Mutating a nanobody against a bacterial DUF4258 domain-containing protein

The surface that the nanobody covered on its target, a bacterial DUF4258 domain-containing protein, was mostly helical. It included a cluster of acidic side chains, a neighbouring patch of histidine, leucine and serine, part of a strand and a few loop residues.

Target sequence: MPLREIQRLVNHGRYRYSQKVEDFIMDGYFDEDDLEHCILSAQRIYKRERDELGYAIHGMKYVILGRDTHGRPFYTVGKMLRSQHGRLYFFITAHQASRP

Starting nanobody: QWQLVESGGGLVQAGGSLRLSCTASGFTLSLNANGWYRQTAGNEREWVAFIFSKGVTHYADSVKGRFTISRDNAKNTVYLQMNSLKPEDTAVYYCATKRRELGGRLIYWGQGTPVTVSS

The predicted pose of the binder on its target:
């Protein structure tokens, strides 16, 4: 089950995020708690898209909707990658589902 | 130098309760996400409960309704209240803190406190 695996990776700190996500975090729009809470609060994958770069495990990107730590709707897109230490979840983008 | 020190583990009969404590020194718990993992022999550690810096909590499905995580910021301590214990809750329980590092987070661990639930 991809959602269970993604949640496990995120809960165990086995994730990284893109420069775009890092910039949002450094500018104070959200933080790592919000990313993690979104993934953990999700009950299903909202949709799956092909990873056209071809690096993703299973060739898929995942759109996951959840909530930030203030309870507001939150949107993430990510993919699973291989690393030398096993699987890793990579957040491509993230934001509040309605812009502040 | 920082540390995490767990206490409160032990032997208890099924249906009983235990309260685990984890006190941090050398850093402030409330600035981080904190929680508990558990591990049985031959298996990977599994997450149990977390409290985020803003107080939002998460629980594994297997413990929802029975376990409660809380934090006392004045004592720099996180607690796990474990009620209605079952033999399958038997494990070594590890306090953990998640800290920002290099475009993500790393988990730092305490030494662990063993919990045994007898039938």
């Amino acid at each position: 089950m991809p959602l269970r695996e993604i949640q496990r990776l995120v809960n165990h700190g086995r994730y990284r995020y893109s420069q775009k996500v890092e910039d949002f975090i450094m500018d104070g729009y959200f933080d790592e708690d919000d990313l993690e809470h979104c993934i953990l609060s999700a009950q299903r994958i909202y949709k799956r898209e092909r990873d056209e770069l071809g690096y993703a495990i299973h060739g898929m990107k995942y759109v996951i909707l959840g909530r930030d730590t203030h309870g507001r709707p939150f949107y993430t897109v990510g993919k699973m990658l291989r690393s030398q230490h096993g699987r890793l979840y990579f957040f491509i983008t993230a934001h509040q589902a309605s812009r502040p | 130098q920082w540390q995490l020190v767990e206490s409160g583990g032990g032997l208890v009969q099924a249906g009983g309760s235990l309260r685990l404590s984890c006190t941090a020194s050398g850093f402030t718990l409330s600035l981080n996400a904190n929680g508990w993992y558990r591990q049985t022999a031959g298996n990977e550690r599994e997450w149990v409960a977390f409290i985020f810096s803003k107080g939002v909590t998460h629980y594994a499905d297997s413990v929802k309704g029975r376990f409660t995580i809380s934090r006392d910021n004045a004592k720099n301590t996180v607690y796990l209240q474990m009620n209605s214990l079952k033999p399958e809750d038997t494990a070594v329980y590890y306090c953990a803190t998640k800290r920002r590092e290099l475009g993500g987070r790393l988990i730092y661990w305490g030494q662990g406190t063993p919990v045994t639930v007898s039938s």

All structures and outcomes here were computed, and none was confirmed by experiment. Residues are numbered sequentially along each chain, without an antibody numbering scheme. Every mutation was made in the nanobody, and each mutant was compared with its parent, the best design up to that point.

Mutant 1. S53K, in CDR2, increased predicted affinity. The serine had hydrogen-bonded to target D33 through both backbone and side chain. Lysine kept the backbone bond and formed salt bridges with target D31 and D33, while binder K54 gave up its own bridge to D31. Position 53 was probably well placed to present a positive charge to the acidic cluster. This mutant became the parent.

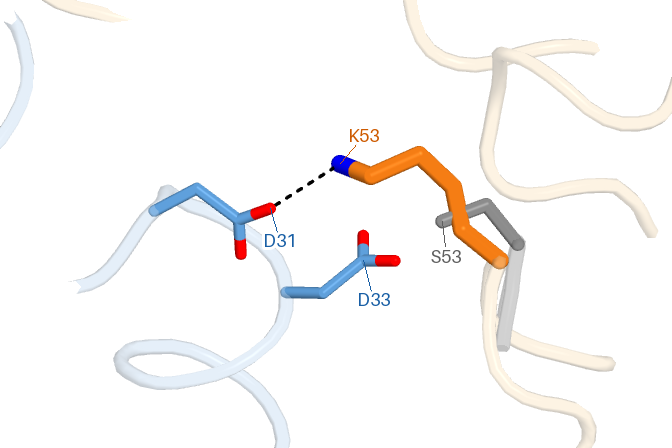
S53K beside target D31 and D33, with the old side chain in gray, the new one in orange and target residues in blue. Only one of the repeated predictions is pictured each time, with dashes for its possible hydrogen bonds; a bond that most other predictions lack is treated as absent in the text.

Mutant 2. H58F, in CDR2, ranked lower. Phenylalanine lay against target H37, L40 and S41, as histidine had, but could not hydrogen-bond to H37. The salt bridge from binder K53 to target D33 also disappeared, so the larger ring may have shifted how the loop sat.

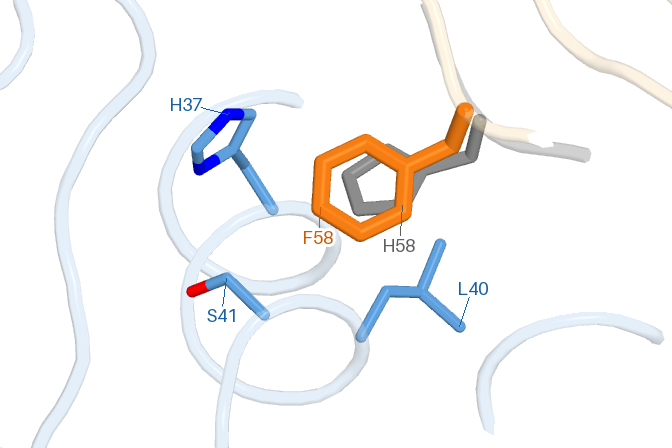
H58F with target H37, L40 and S41.

Mutant 3. G103Y, in CDR3, left predicted affinity about the same. The backbone hydrogen bond to target Y17 survived, and the new side chain touched target Y17, Q19 and E22, hydrogen-bonding to Q19. Binder K98 meanwhile lost a hydrogen bond to target N11. The added contacts brought no net benefit, and glycine was kept.

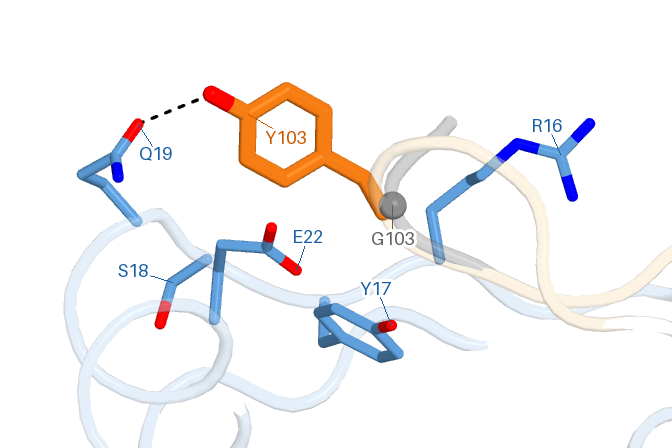
G103Y among target R16, Y17, S18, Q19 and E22.

Mutant 4. With R105V, in CDR3, the modelled interface improved. Arginine had formed salt bridges with target D33 and E36. Valine gave these up, stayed against E32 and settled onto G13 and Y15, while binder K53 gained a bridge to target E32. A compact nonpolar group apparently suited this spot better than a long charged one, despite the nearby acids. The parent now carried S53K and R105V.

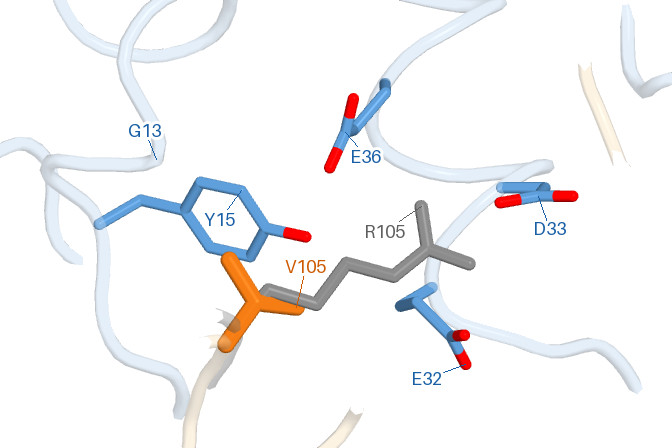
R105V with target G13, Y15, E32, D33 and E36.

Mutant 5. G104I, in CDR3, caused a large predicted loss. Glycine had only grazed target Y15 and Y17. Isoleucine reached target R16, but binder K53 lost its bridges to target E32 and D33. Glycine allows tight turns and close approaches, so a branched side chain may have displaced the loop and disturbed contacts farther away.

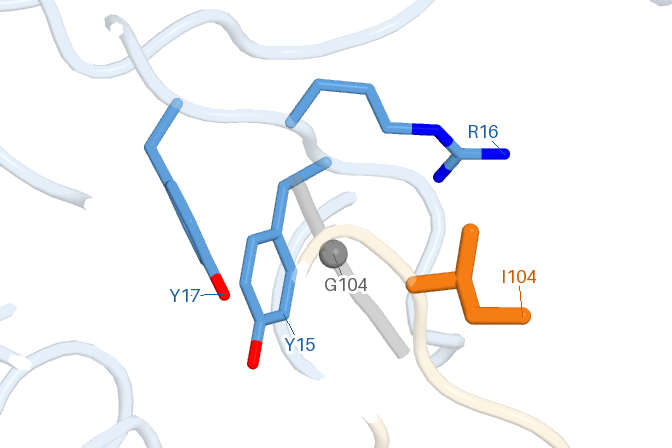
G104I next to target Y15, R16 and Y17.

Mutant 6. K53R was predicted to bind worse. Arginine reproduced lysine's salt bridges with target D31, E32 and D33, so the local contacts did not explain the result. The losses lay in CDR3, where binder R100, E101 and L102 let go of target I25, Y17 and E22, respectively.

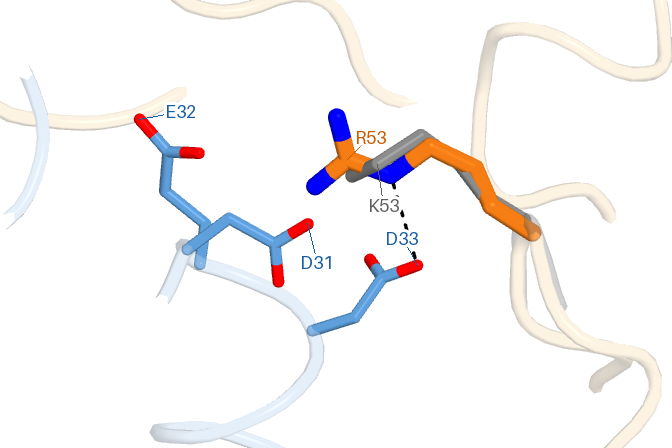
K53R facing target D31, E32 and D33.

Mutant 7. V56E in CDR2 and G103S in CDR3 together decreased predicted affinity. Valine had rested against target H37 and T69, whereas glutamate hardly reached H37. Serine kept the backbone bond to target Y17 and hydrogen-bonded to E22. Replacing a nonpolar contact with a negative charge near an acidic surface was a plausible cost, although neither mutation was tested alone.

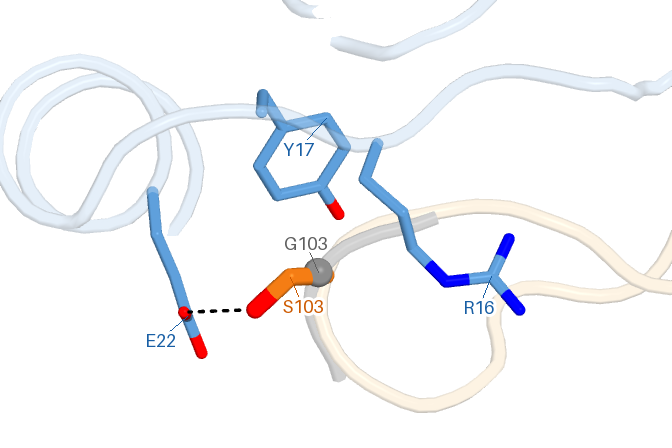
G103S with target R16, Y17 and E22.

Mutant 8. K53R combined with the CDR3 mutation R100Q ranked far lower. Glutamine replaced R100's salt bridge to target E32 with a hydrogen bond and lost touch with I25. R53 bridged target D31 and D33 but no longer E32. Since K53R alone had cost less, removing the charge at position 100 probably added to the damage.

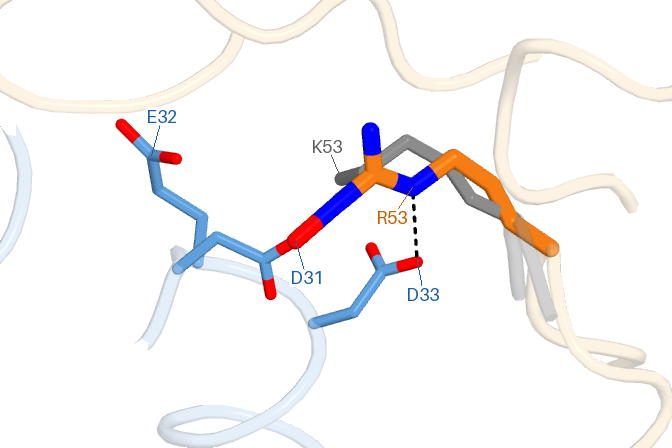
K53R, one of the paired mutations, near target D31, E32 and D33.

Mutant 9. I107L, in CDR3, made no appreciable difference to the ranking. Both isomers leaned on target H12, suggesting that this contact was insensitive to where the side chain branched. The parent kept its isoleucine.

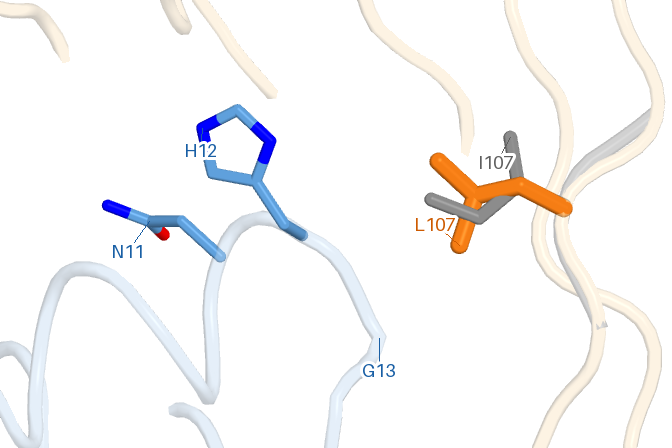
I107L beside target N11, H12 and G13.

Mutant 10. With K98N and I107N, both in CDR3, the modelled interface deteriorated sharply, and the nanobody could not be placed reliably. In the parent, K98 had hydrogen-bonded to the backbone of target V10 and N11 and formed a salt bridge with E36, while I107 touched target H12. Asparagine offers neither lysine's reach and charge nor isoleucine's nonpolar surface, so either mutation could have been responsible.

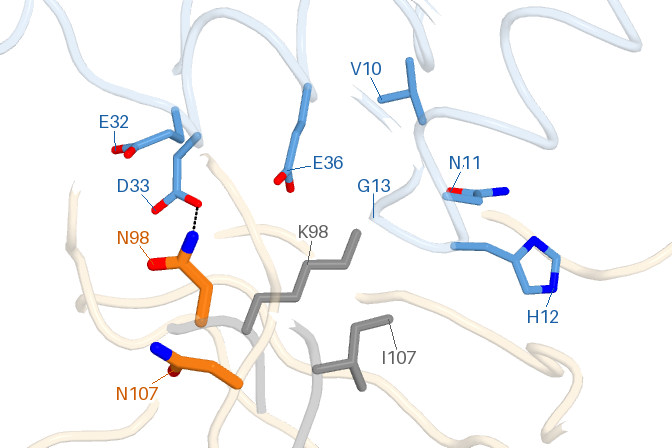
K98N and I107N with target V10, N11, H12, G13, E32, D33 and E36.

Mutant 11. G103N ranked about level with the parent and was not carried forward. Asparagine preserved the backbone pairing with target Y17 and lay along R16 and Y17, while contacts elsewhere with target V10, I25 and T69 lapsed. As with tyrosine, the position seemed to have room for a side chain without profiting from one.

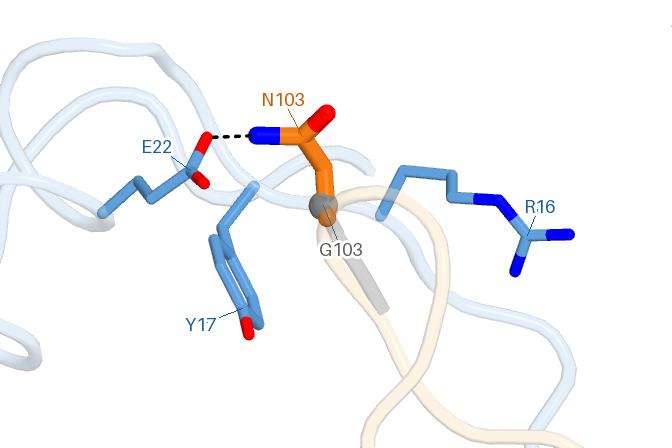
G103N alongside target R16, Y17 and E22.

Mutant 12. K53S together with G103I was predicted to bind far worse. No dependable model of the complex emerged, so the new contacts were unknown. Returning to serine removed the charge that had engaged target D31, E32 and D33, and isoleucine may have strained the backbone pairing with target Y17. Their contributions could not be separated.

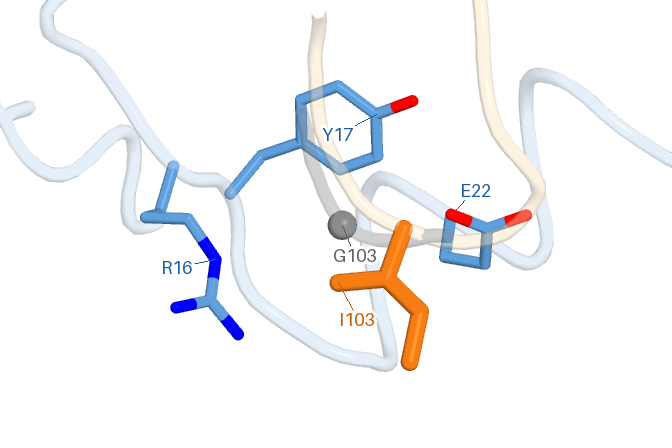
G103I laid onto the parent's pose, with target R16, Y17 and E22.

Mutant 13. K53A produced a predicted loss. Alanine retained the backbone hydrogen bond to target D33 but none of lysine's salt bridges. Binder R100 switched its bridge from target E32 to D33, which apparently did not make up for the missing charge.

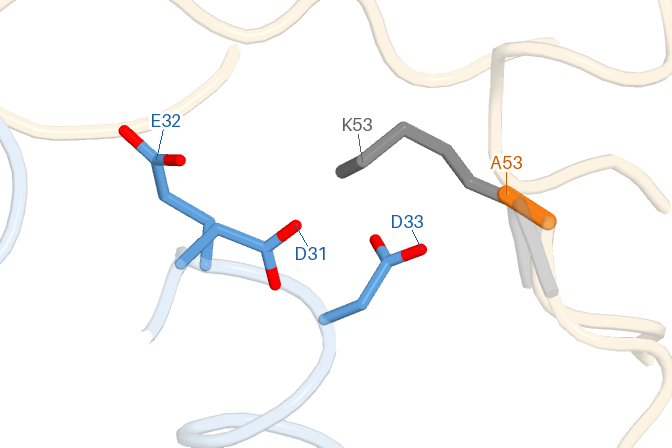
K53A opposite target D31, E32 and D33.

Mutant 14. K53V decreased predicted affinity. Like alanine, valine held only the backbone bond to target D33, and binder R100 picked up bridges to target D31 and D33. Extra nonpolar bulk seemed no substitute for a flexible, positively charged side chain among these carboxylates.

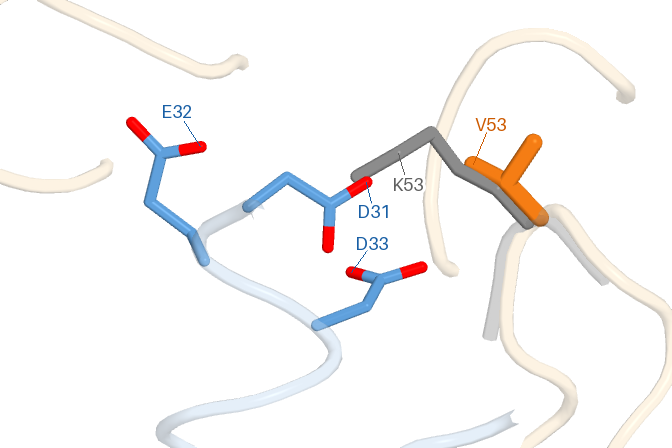
K53V with target D31, E32 and D33.

Mutant 15. K53Y and V56H, both in CDR2, ranked far lower and yielded no trustworthy binding geometry. Tyrosine removed the charge facing target D31, E32 and D33, and histidine put a polar ring where valine had met target H37 and T69. Lost attraction or crowding could have contributed, but neither could be confirmed.

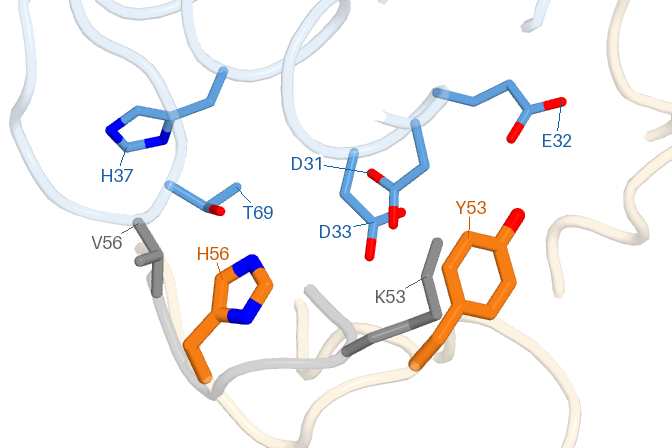
K53Y and V56H with target D31, E32, D33, H37 and T69.

Mutant 16. V105Q brought a steep decrease in predicted affinity. Glutamine added a hydrogen bond to target Y15 but lost valine's contact with G13, and binder K53 no longer bridged target E32. Taken with the earlier arginine, this suggested that the site preferred a short nonpolar side chain to a long polar one.

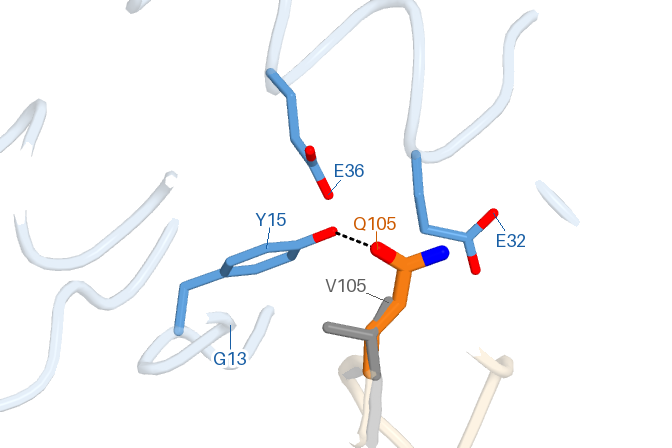
V105Q among target G13, Y15, E32 and E36.

Mutant 17. After F52H, in CDR2, the modelled interface deteriorated. Phenylalanine had spanned target D33, E36, H37 and T69. Histidine gained a hydrogen bond to D33 but no longer touched E36 or H37. Broad coverage by the larger ring was probably worth more than the new polar bond.

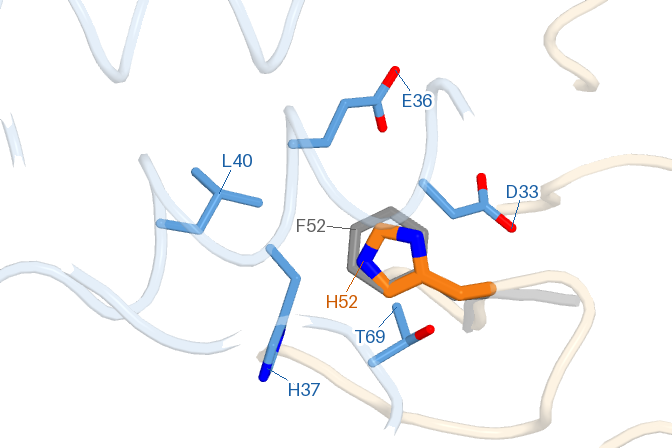
F52H with target D33, E36, H37, L40 and T69.

Mutant 18. K54Q in CDR2 and G104L in CDR3 gave a large predicted loss. Glutamine kept lysine's contact with target H70 and added T69. Leucine reached target R16, and binder K53 lost its bridge to target E32, both as with G104I. The resemblance pointed to bulk at position 104 as the likelier cause, though G104L was not tested alone.

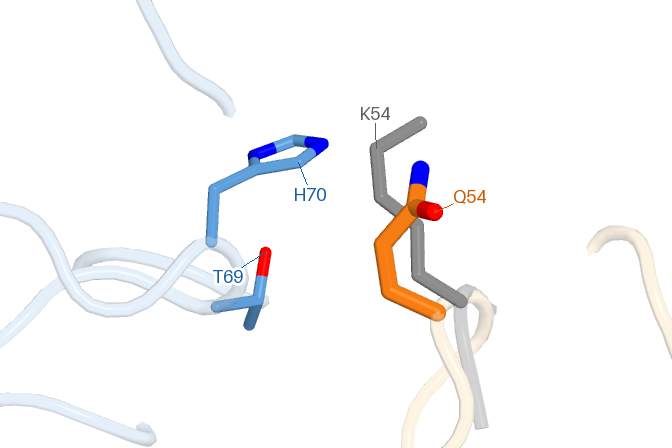
K54Q beside target T69 and H70.

Mutant 19. K54L and H58L, both in CDR2, delivered a predicted gain and were kept. L54 added target T69 to the existing H70 contact. L58 gave up histidine's hydrogen bond to target H37 but nestled against H37, L40 and S41. Binder F50 gained contact with target N11 and L40, while binder Y37 and V56 drew away from target H12 and H37, respectively. Better nonpolar fit may have explained the gain, though neither leucine could be credited alone. The hydrogen bond to target H37 appeared dispensable here, hinting that H58F had suffered partly from its shape.

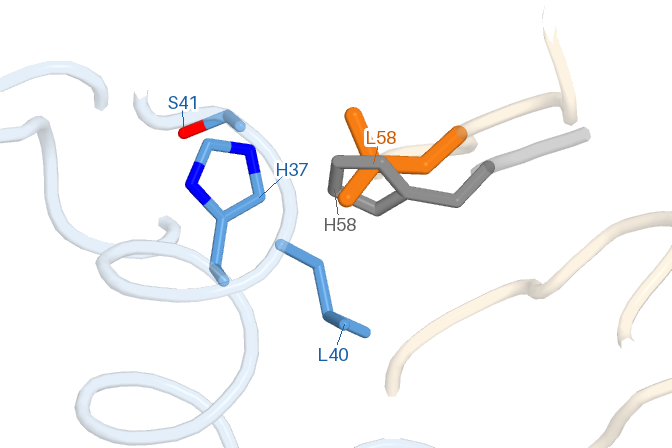
H58L against target H37, L40 and S41.

The best design overall carried S53K, K54L, H58L and R105V. It ranked far higher than the starting nanobody, and its interface was predicted with confidence.

Final nanobody: QWQLVESGGGLVQAGGSLRLSCTASGFTLSLNANGWYRQTAGNEREWVAFIFKLGVTLYADSVKGRFTISRDNAKNTVYLQMNSLKPEDTAVYYCATKRRELGGVLIYWGQGTPVTVSS

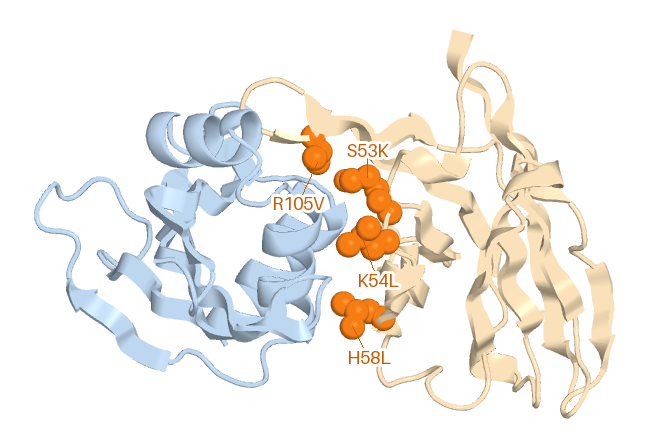
The whole final complex, with the target in pale blue, the nanobody in pale orange and side chains that differ from the start as orange spheres.

The predictions favored a binder with carefully placed positive charge: K53 facing target D31, E32 and D33, R100 paired with target E32, and probably K98 between target E36 and the N11 backbone. Around these they favored nonpolar side chains, with compact V105 against target G13 and Y15, aromatic F52 across target D33 and H37, and L54, V56 and L58 together covering target H37, L40, S41, T69 and H70. Binder position 107 accepted isoleucine or leucine, and position 103 tolerated tyrosine or asparagine with its backbone still paired to target Y17.

The changes to avoid, by the same predictions, were replacing the binder's lysine at 53 (even with arginine), adding bulk at 104, placing a long polar side chain at 105, and using histidine at 52 or phenylalanine at 58. Polar replacements at 56 and loss of charge at 98 or 100 also looked unfavorable, although that evidence came only from paired mutations.